The site on this target, a calpastatin from Pseudomonadota, posed a problem of mixed chemistry. Its helices and loops set positive and negative charges beside aromatic rings, prolines and small polar groups, and a binder had to accommodate them together. The starting point was a 67-residue minibinder. All structures and binding effects here were computed, not measured, and may be mistaken.

Target sequence: MGDLRRFVEAQAPVYATALAELKAGHKQSHWMWFVFPQLKALGRSSMAQFYGLHDLIEAHSYWSHPVLGPRLKECVLAVLEVPSKTAHEIFGSPDDLKFCSCLTLFEQVSPDECFGVALERFYGGRRDEKTMALSEDRPTR

Starting binder: MKIEEMTLEELMAYQDEMLERFGFPKEKPFNPALKNVLKPFLTPQEYRNYQYMAKIHEAINKKEWEQ

Predicted structure:
């Protein structure tokens, strides 16, 4: 269930560093799982299981959170302000794939925000197919 | 066996073993983002253990998304 405190607590000591790395266009430290969350079902590791969002309901709660939602928007906008770099150049592998998954998920939560713009710029408008499939299958699983 | 030769399942099991051996708490997953924040409060050996756990963590990260 959506105990979003895990994100607030994980971000508290490192958020300023994470934002600075994004603004510089070069991720250098390990904060991806809790700054750009994705669906839990995409991974098996303890990090993926602990920080993974269970479904669209929890993703909506994350976006609506008075700290977490604004931070996610701030981070995506910071990435969009980086000139002339690809997602791979900014995030490296595999975190560039995680960014796509996060953007795909949150576009479904809030279609009129910056997420679609970022998907167009960094991924040619492609969405993460695994995230799309997992989100569409919610009512029967 | 070298870390880079392990499967994801082997790495996850190895992570659990080393967390136990090094005495890391188990209520939350190991968080490598705290390495620099915690460094002033760690002995040199504790810091090396933290660095080694971060190496395992990164290998898991890569293996999980390369499959």
């Amino acid at each position: 269930m959506g105990d979003l405190r895990r994100f607030v607590e994980a971000q508290a000591p490192v958020y300023a560093t994470a934002l600075a790395e994004l603004k510089a266009g070069h991720k250098q430290s390990h904060w991806m799982w809790f700054v750009f969350p994705q669906l839990k079902a995409l991974g098996r590791s303890s990090m993926a299981q602990f920080y993974g969002l269970h479904d669209l309901i929890e993703a909506h709660s994350y976006w609506s959170h008075p700290v977490l939602g604004p931070r996610l928007k701030e981070c995506v906008l910071a990435v969009l302000e980086v000139p002339s770099k690809t997602a791979h150049e900014i995030f490296g592998s595999p975190d560039d794939l995680k960014f796509c998954s996060c953007l795909t998920l949150f576009e479904q939560v809030s279609p009129d925000e910056c997420f679609g713009v970022a998907l167009e710029r960094f991924y040619g408008g492609r969405r993460d197919e695994k995230t799309m499939a997992l989100s569409e299958d919610r009512p029967t699983r | 066996m070298k870390i880079e030769e392990m499967t994801l399942e082997e790495l996850m099991a190895y992570q659990d073993e080393m967390l136990e051996r090094f005495g890391f708490p188990k209520e939350k997953p190991f968080n490598p983002a705290l390495k620099n924040v915690l460094k002033p409060f760690l002995t040199p050996q504790e810091y090396r253990n933290y660095q080694y756990m971060a190496k395992i963590h990164e290998a898991i990260n890569k293996k999980e998304w390369e499959q």

Each design was made from the working design, the best one so far, and compared with it.

## Design 1: positions 28 and 64

The variant with K to I at position 28 and E to Q at position 64 was predicted to have much lower affinity. No reliable pose emerged. Binder K28, in a loop, had formed a salt bridge with target E9, while E64, in helix 3, had hydrogen-bonded to the backbone of target R44 and S45 and to the S45 side chain. Both charges were removed together, so neither could be blamed alone.

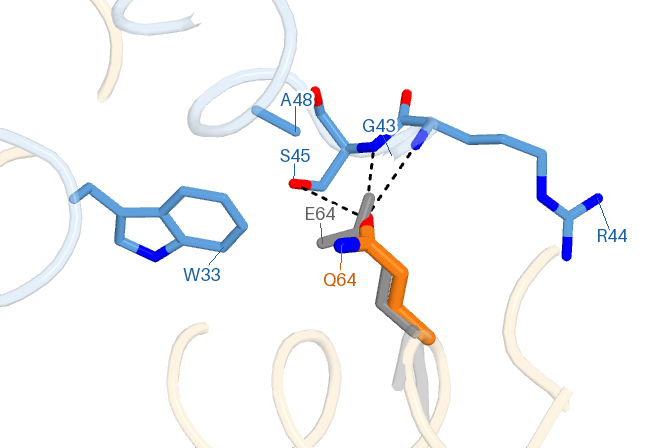
E to Q at position 64 near target G43, R44 and S45, with the old side chain gray, the new one orange and target residues blue. Each close-up shows one of several predicted models, with close polar atoms joined by dashes; the text goes by what most predictions agree on, which may be fewer bonds.

## Design 2: position 60

Predicted affinity after I to M at position 60 stood below that of the working design. This helix 3 isoleucine had only grazed target S45, yet the methionine variant could not be placed with confidence. So marginal a contact did not explain the loss.

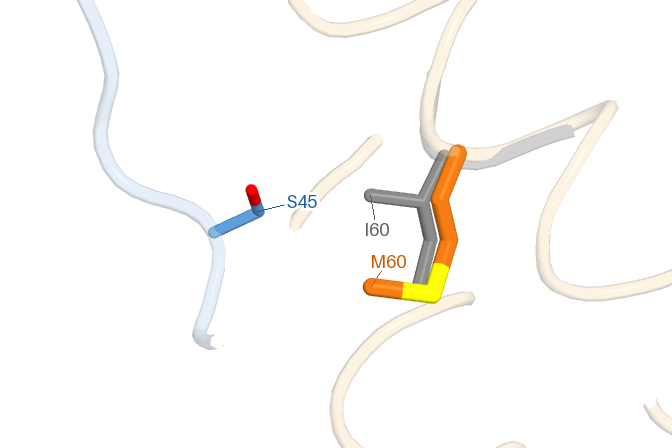
I to M at position 60, beside target S45.

## Design 3: positions 34 and 61

The binder carrying L to F at position 34 and N to E at position 61 showed essentially no change in computed affinity. In helix 2, F34 extended the leucine's contact with target P13 to A10 and V14. In helix 3, E61 replaced a hydrogen bond to target K98 with a salt bridge, but lost its packing on P94 and lay near the negative D95. Gains and costs may have cancelled, and neither substitution was kept.

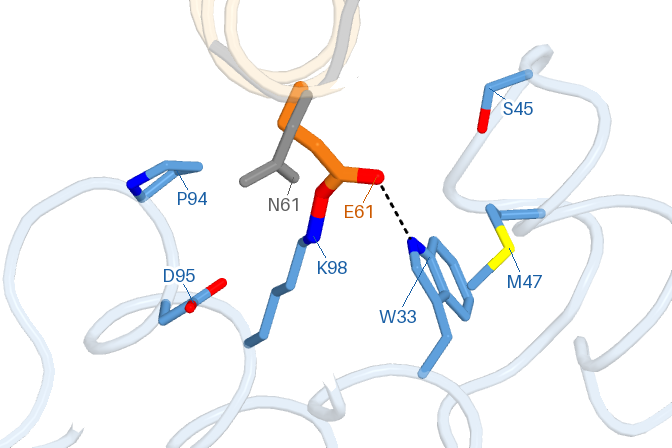
N to E at position 61, near target P94, D95 and K98.

## Design 4: position 34

The modelled effect of L to G at position 34 was about neutral. Glycine gave up the contact with target P13, which suggested that this packing contributed little. The leucine stayed.

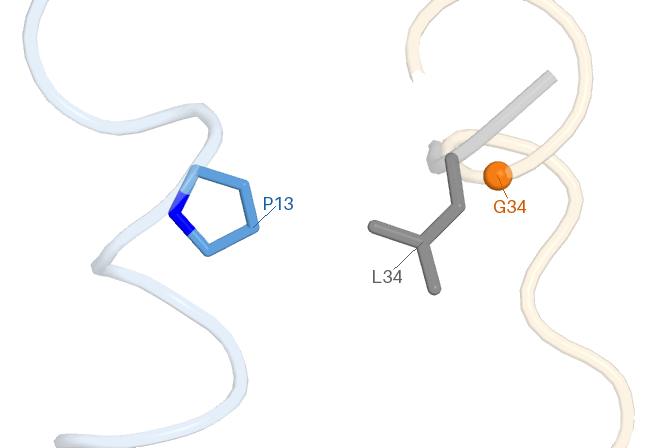
L to G at position 34, beside target P13.

## Design 5: position 61

The variant with N to D at position 61 was expected to bind more strongly, and it became the working design. Aspartate kept the packing on target P94, turned the hydrogen bond with K98 into a salt bridge and gained a hydrogen bond to W33. Adding charge without adding length apparently outweighed repulsion from target D95.

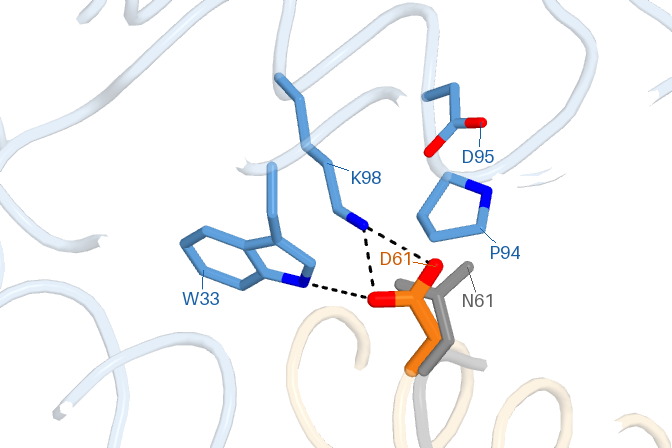
N to D at position 61, among target W33, P94, D95 and K98.

## Design 6: position 65

Following W to D at position 65, the complex showed impaired binding in the prediction. The helix 3 tryptophan had covered target P94, L97 and K98, whereas aspartate reached only P94. This patch seemed to need a broad nonpolar surface more than another acid near K98.

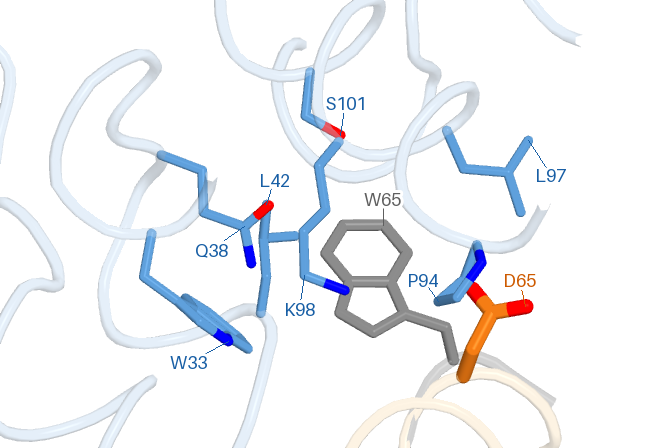
W to D at position 65, near target P94, L97 and K98.

## Design 7: position 64

Taken alone, E to Q at position 64 was predicted to lower affinity. Glutamine kept the hydrogen bonds to the backbone of target R44 and S45, but lost the packing on S45 and the bond to its side chain. A carboxylate, able to accept hydrogen bonds at both oxygens, probably suited this loop better than an amide.

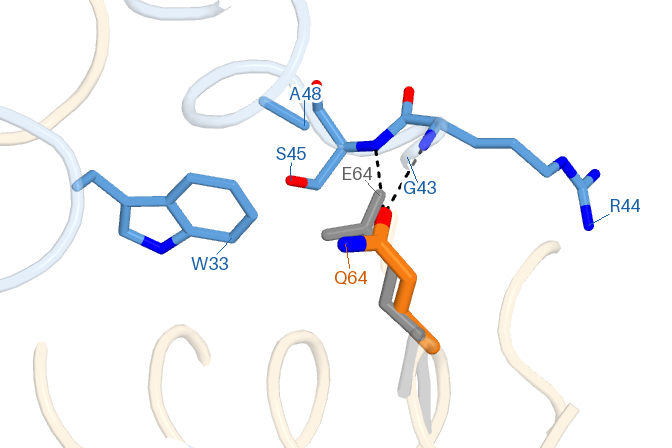
E to Q at position 64, beside target G43, R44 and S45.

## Design 8: positions 64 and 67

Computed affinity after E to R at position 64 and Q to E at position 67 stood far below that of the working design. The binder's placement became uncertain. Arginine could not replace E64 as a hydrogen-bond acceptor, a plausible cause, but the terminal Q67, which had a backbone hydrogen bond with target K130, changed too.

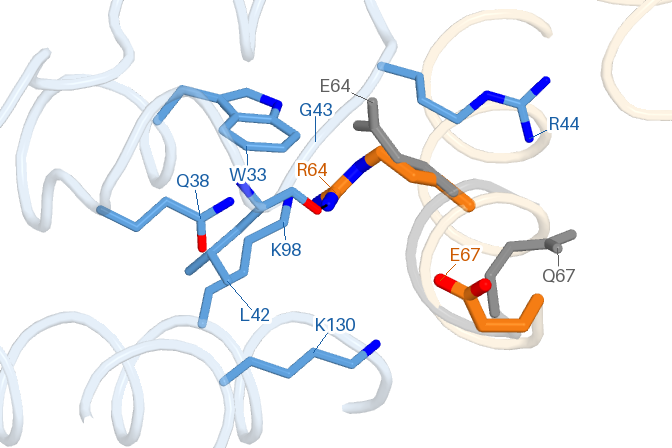
E to R at position 64 and Q to E at position 67, with target G43, R44 and K130.

## Design 9: positions 8 and 12

The binder carrying L to V at position 8 and M to Q at position 12 showed a large predicted loss of affinity. It found no dependable pose. In helix 1, L8 had brushed target R44, and M12 had packed against R44 and S45. Losing nonpolar cover there may have mattered, although the substitutions were not separated.

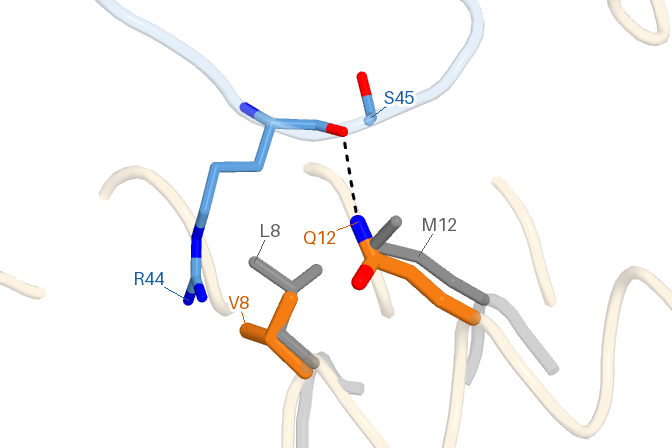
M to Q at position 12 and L to V at position 8, near target R44 and S45.

## Design 10: position 20

The computed effect of E to A at position 20 on binding was roughly neutral. Neither residue at this helix 1 position made a lasting contact with the target, and the glutamate was retained.

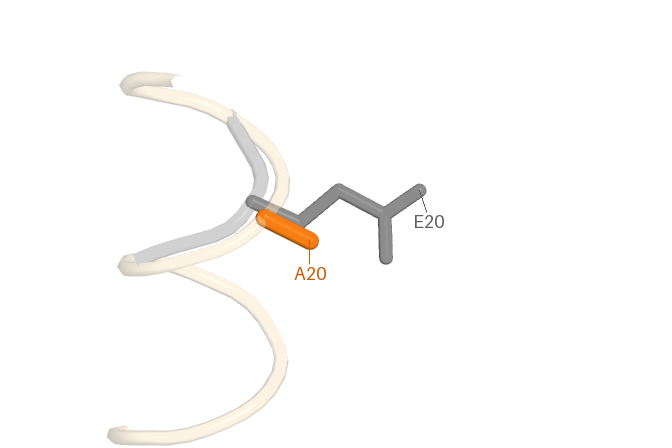
E to A at position 20, with no target residue close enough to draw.

## Design 11: position 61

The variant with D to S at position 61 was expected to bind more weakly. Serine still hydrogen-bonded to target K98, but the salt bridge and the contacts with W33 and P94 disappeared, as did a hydrogen bond from binder E58 to target H30. Relief from the like charge of D95 apparently did not compensate.

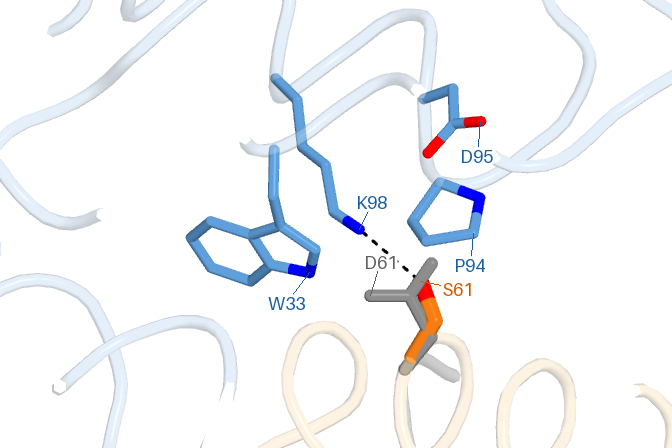
D to S at position 61, among target W33, P94, D95 and K98.

## Design 12: positions 9 and 35

Following E to D at position 9 and K to I at position 35, the modelled complex showed improved binding, and both were carried forward. Binder D9, in helix 1, kept the glutamate's salt bridge with target R44. Position 35, in helix 2, made no steady contact before or after. The contacts did not reveal the source of the gain.

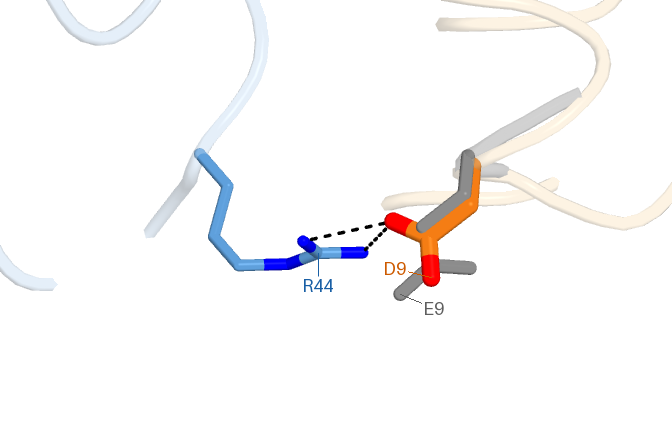
E to D at position 9, beside target R44.

## Design 13: position 8

The substitution L to K at position 8 was predicted to lower affinity. It replaced a light contact with target R44 by a positive charge close to that arginine, so repulsion was the likely cost.

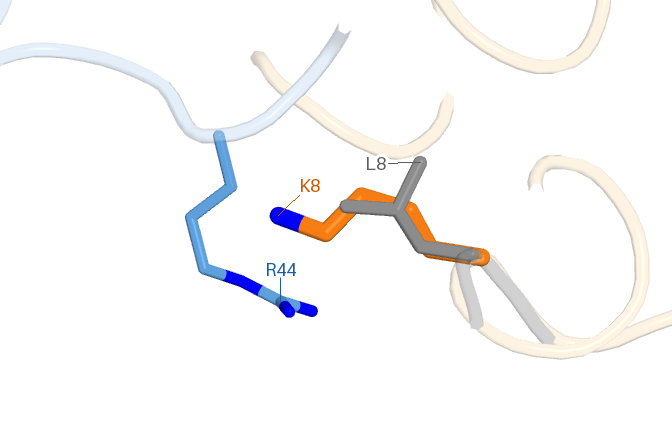
L to K at position 8, beside target R44.

## Design 14: positions 9 and 61

Predicted affinity after D to E at position 9 and D to T at position 61 fell far below that of the working design. The salt bridge from position 9 to target R44 survived. T61 kept only the packing on target P94, losing the bonds to W33 and K98. That made position 61 the likelier cause, though the reversal at position 9 may have contributed.

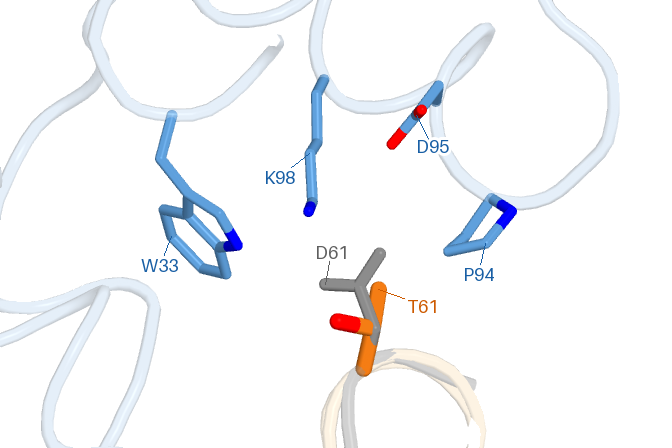
D to T at position 61, among target W33, P94, D95 and K98.

## Design 15: position 64

The binder carrying E to K at position 64 showed a large loss of computed affinity. No trustworthy pose remained. This single substitution put a positive hydrogen-bond donor where target R44 and S45 had engaged a negative acceptor, a mismatch that probably also affected the arginine variant.

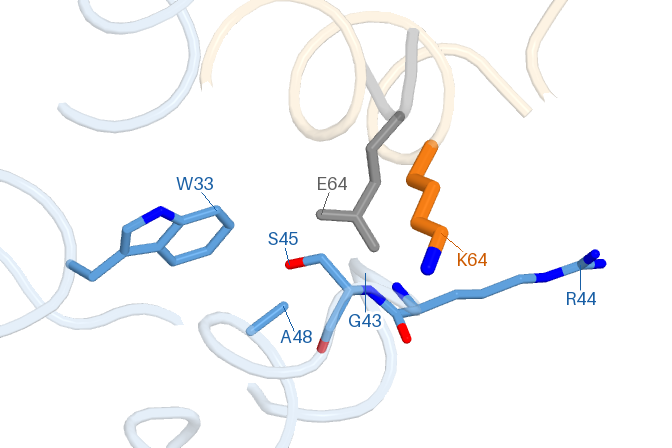
E to K at position 64, near target G43, R44 and S45.

## Design 16: position 33

The predicted effect of A to S at position 33 was an improvement in binding, and the serine joined the working design. This helix 2 residue kept its contact with target V14 and added one with F34, while binder N31 lost its packing on F34. No new hydrogen bond appeared, so a closer local fit was only a tentative explanation.

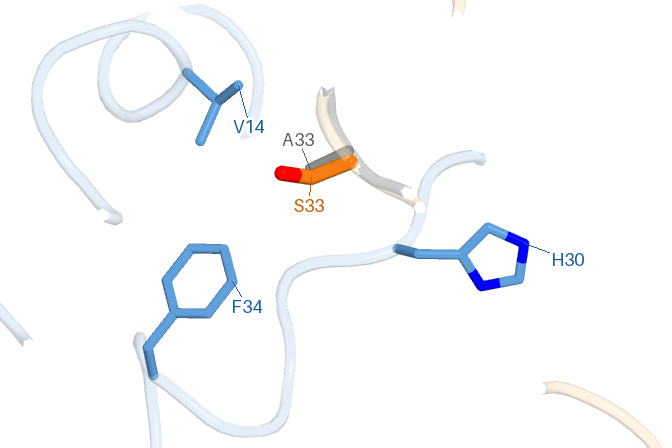
A to S at position 33, near target V14, H30 and F34.

## Design 17: position 32

The variant with P to A at position 32 was expected to bind more weakly. Both residues packed against target H30, so the contacts left the loss unexplained. Proline's rigidity may have helped shape the start of helix 2 in this sequence context.

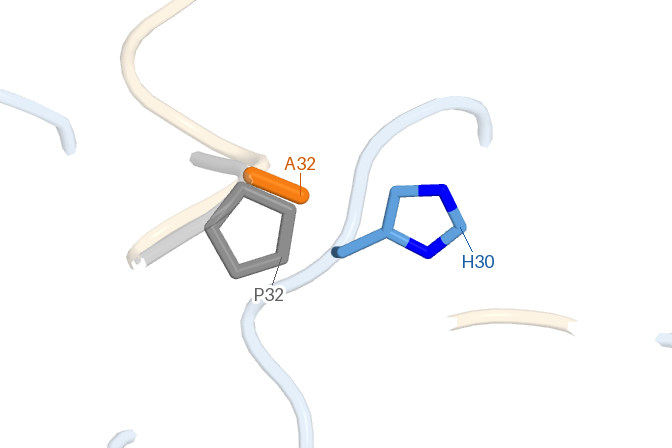
P to A at position 32, beside target H30.

## Design 18: positions 31 and 32

Following N to D at position 31 and P to A at position 32, the complex showed improved predicted binding, and both were kept. A32 still met target H30, loop position 31 still only skimmed F34, and binder W65 gained contact with target Q38. Since alanine alone had been unfavorable, D31 made the difference in this pairing. Aspartate often stabilizes the start of a helix and may have replaced the support from proline, but it was never tried alone.

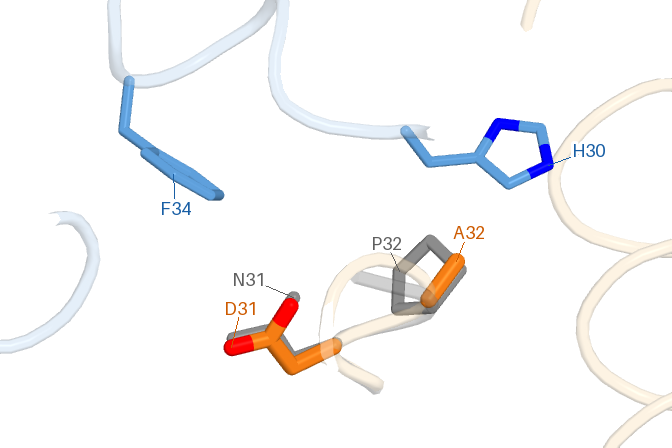
P to A at position 32 and N to D at position 31, near target H30 and F34.

## Design 19: positions 15 and 61

The variant with Q to M at position 15 and D to Y at position 61 was predicted to have much lower affinity. Position 15, in helix 1, lost a faint contact with target S46. Y61 packed against target W33, P94, D95 and K98 and hydrogen-bonded to D95, but gave up the K98 salt bridge and the W33 hydrogen bond. Binder H57 and E58 also lost contacts with target H30, suggesting that the ring displaced helix 3, although its effect was not isolated.

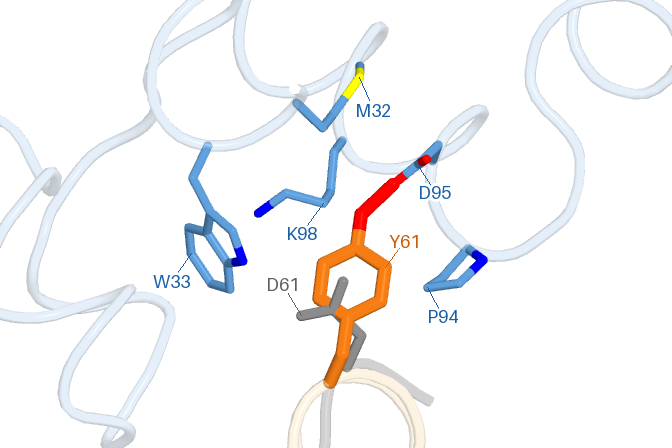
D to Y at position 61, among target W33, P94, D95 and K98.

## The resulting binder

Design 18 was the best overall, with a confidently modelled interface and predicted binding far better than at the start. It carried D9, D31, A32, S33, I35 and D61.

Final binder: MKIEEMTLDELMAYQDEMLERFGFPKEKPFDASLINVLKPFLTPQEYRNYQYMAKIHEAIDKKEWEQ

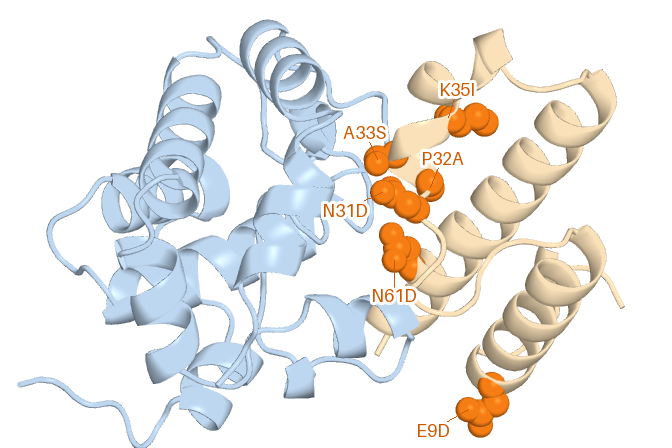
The final complex, with the target pale blue, the binder pale orange and side chains that differ from the start as orange spheres.

## What the predictions favored

The clearest preferences lay in binder helix 3. Position 61 favored a short acid that joined target W33 and K98, position 64 a glutamate accepting hydrogen bonds from target R44 and S45, and position 65 a large aromatic over target P94, L97 and K98.

Around target R44, the favored arrangement was an acid at binder position 9 with nonpolar L8 and M12, though M12 was never tested alone. Binder K28 paired with target E9, and P29 packed against target S46, M47 and F50, but neither role was isolated. Near helix 2, the predictions favored S33 and the D31–A32 pair, while positions 20 and 34 tolerated smaller residues.

The predictions argued against positive charge at binder positions 8 and 64, neutral replacements for D61 or E64, methionine at 60, a small acid at 65, and alanine at 32 without the neighboring aspartate.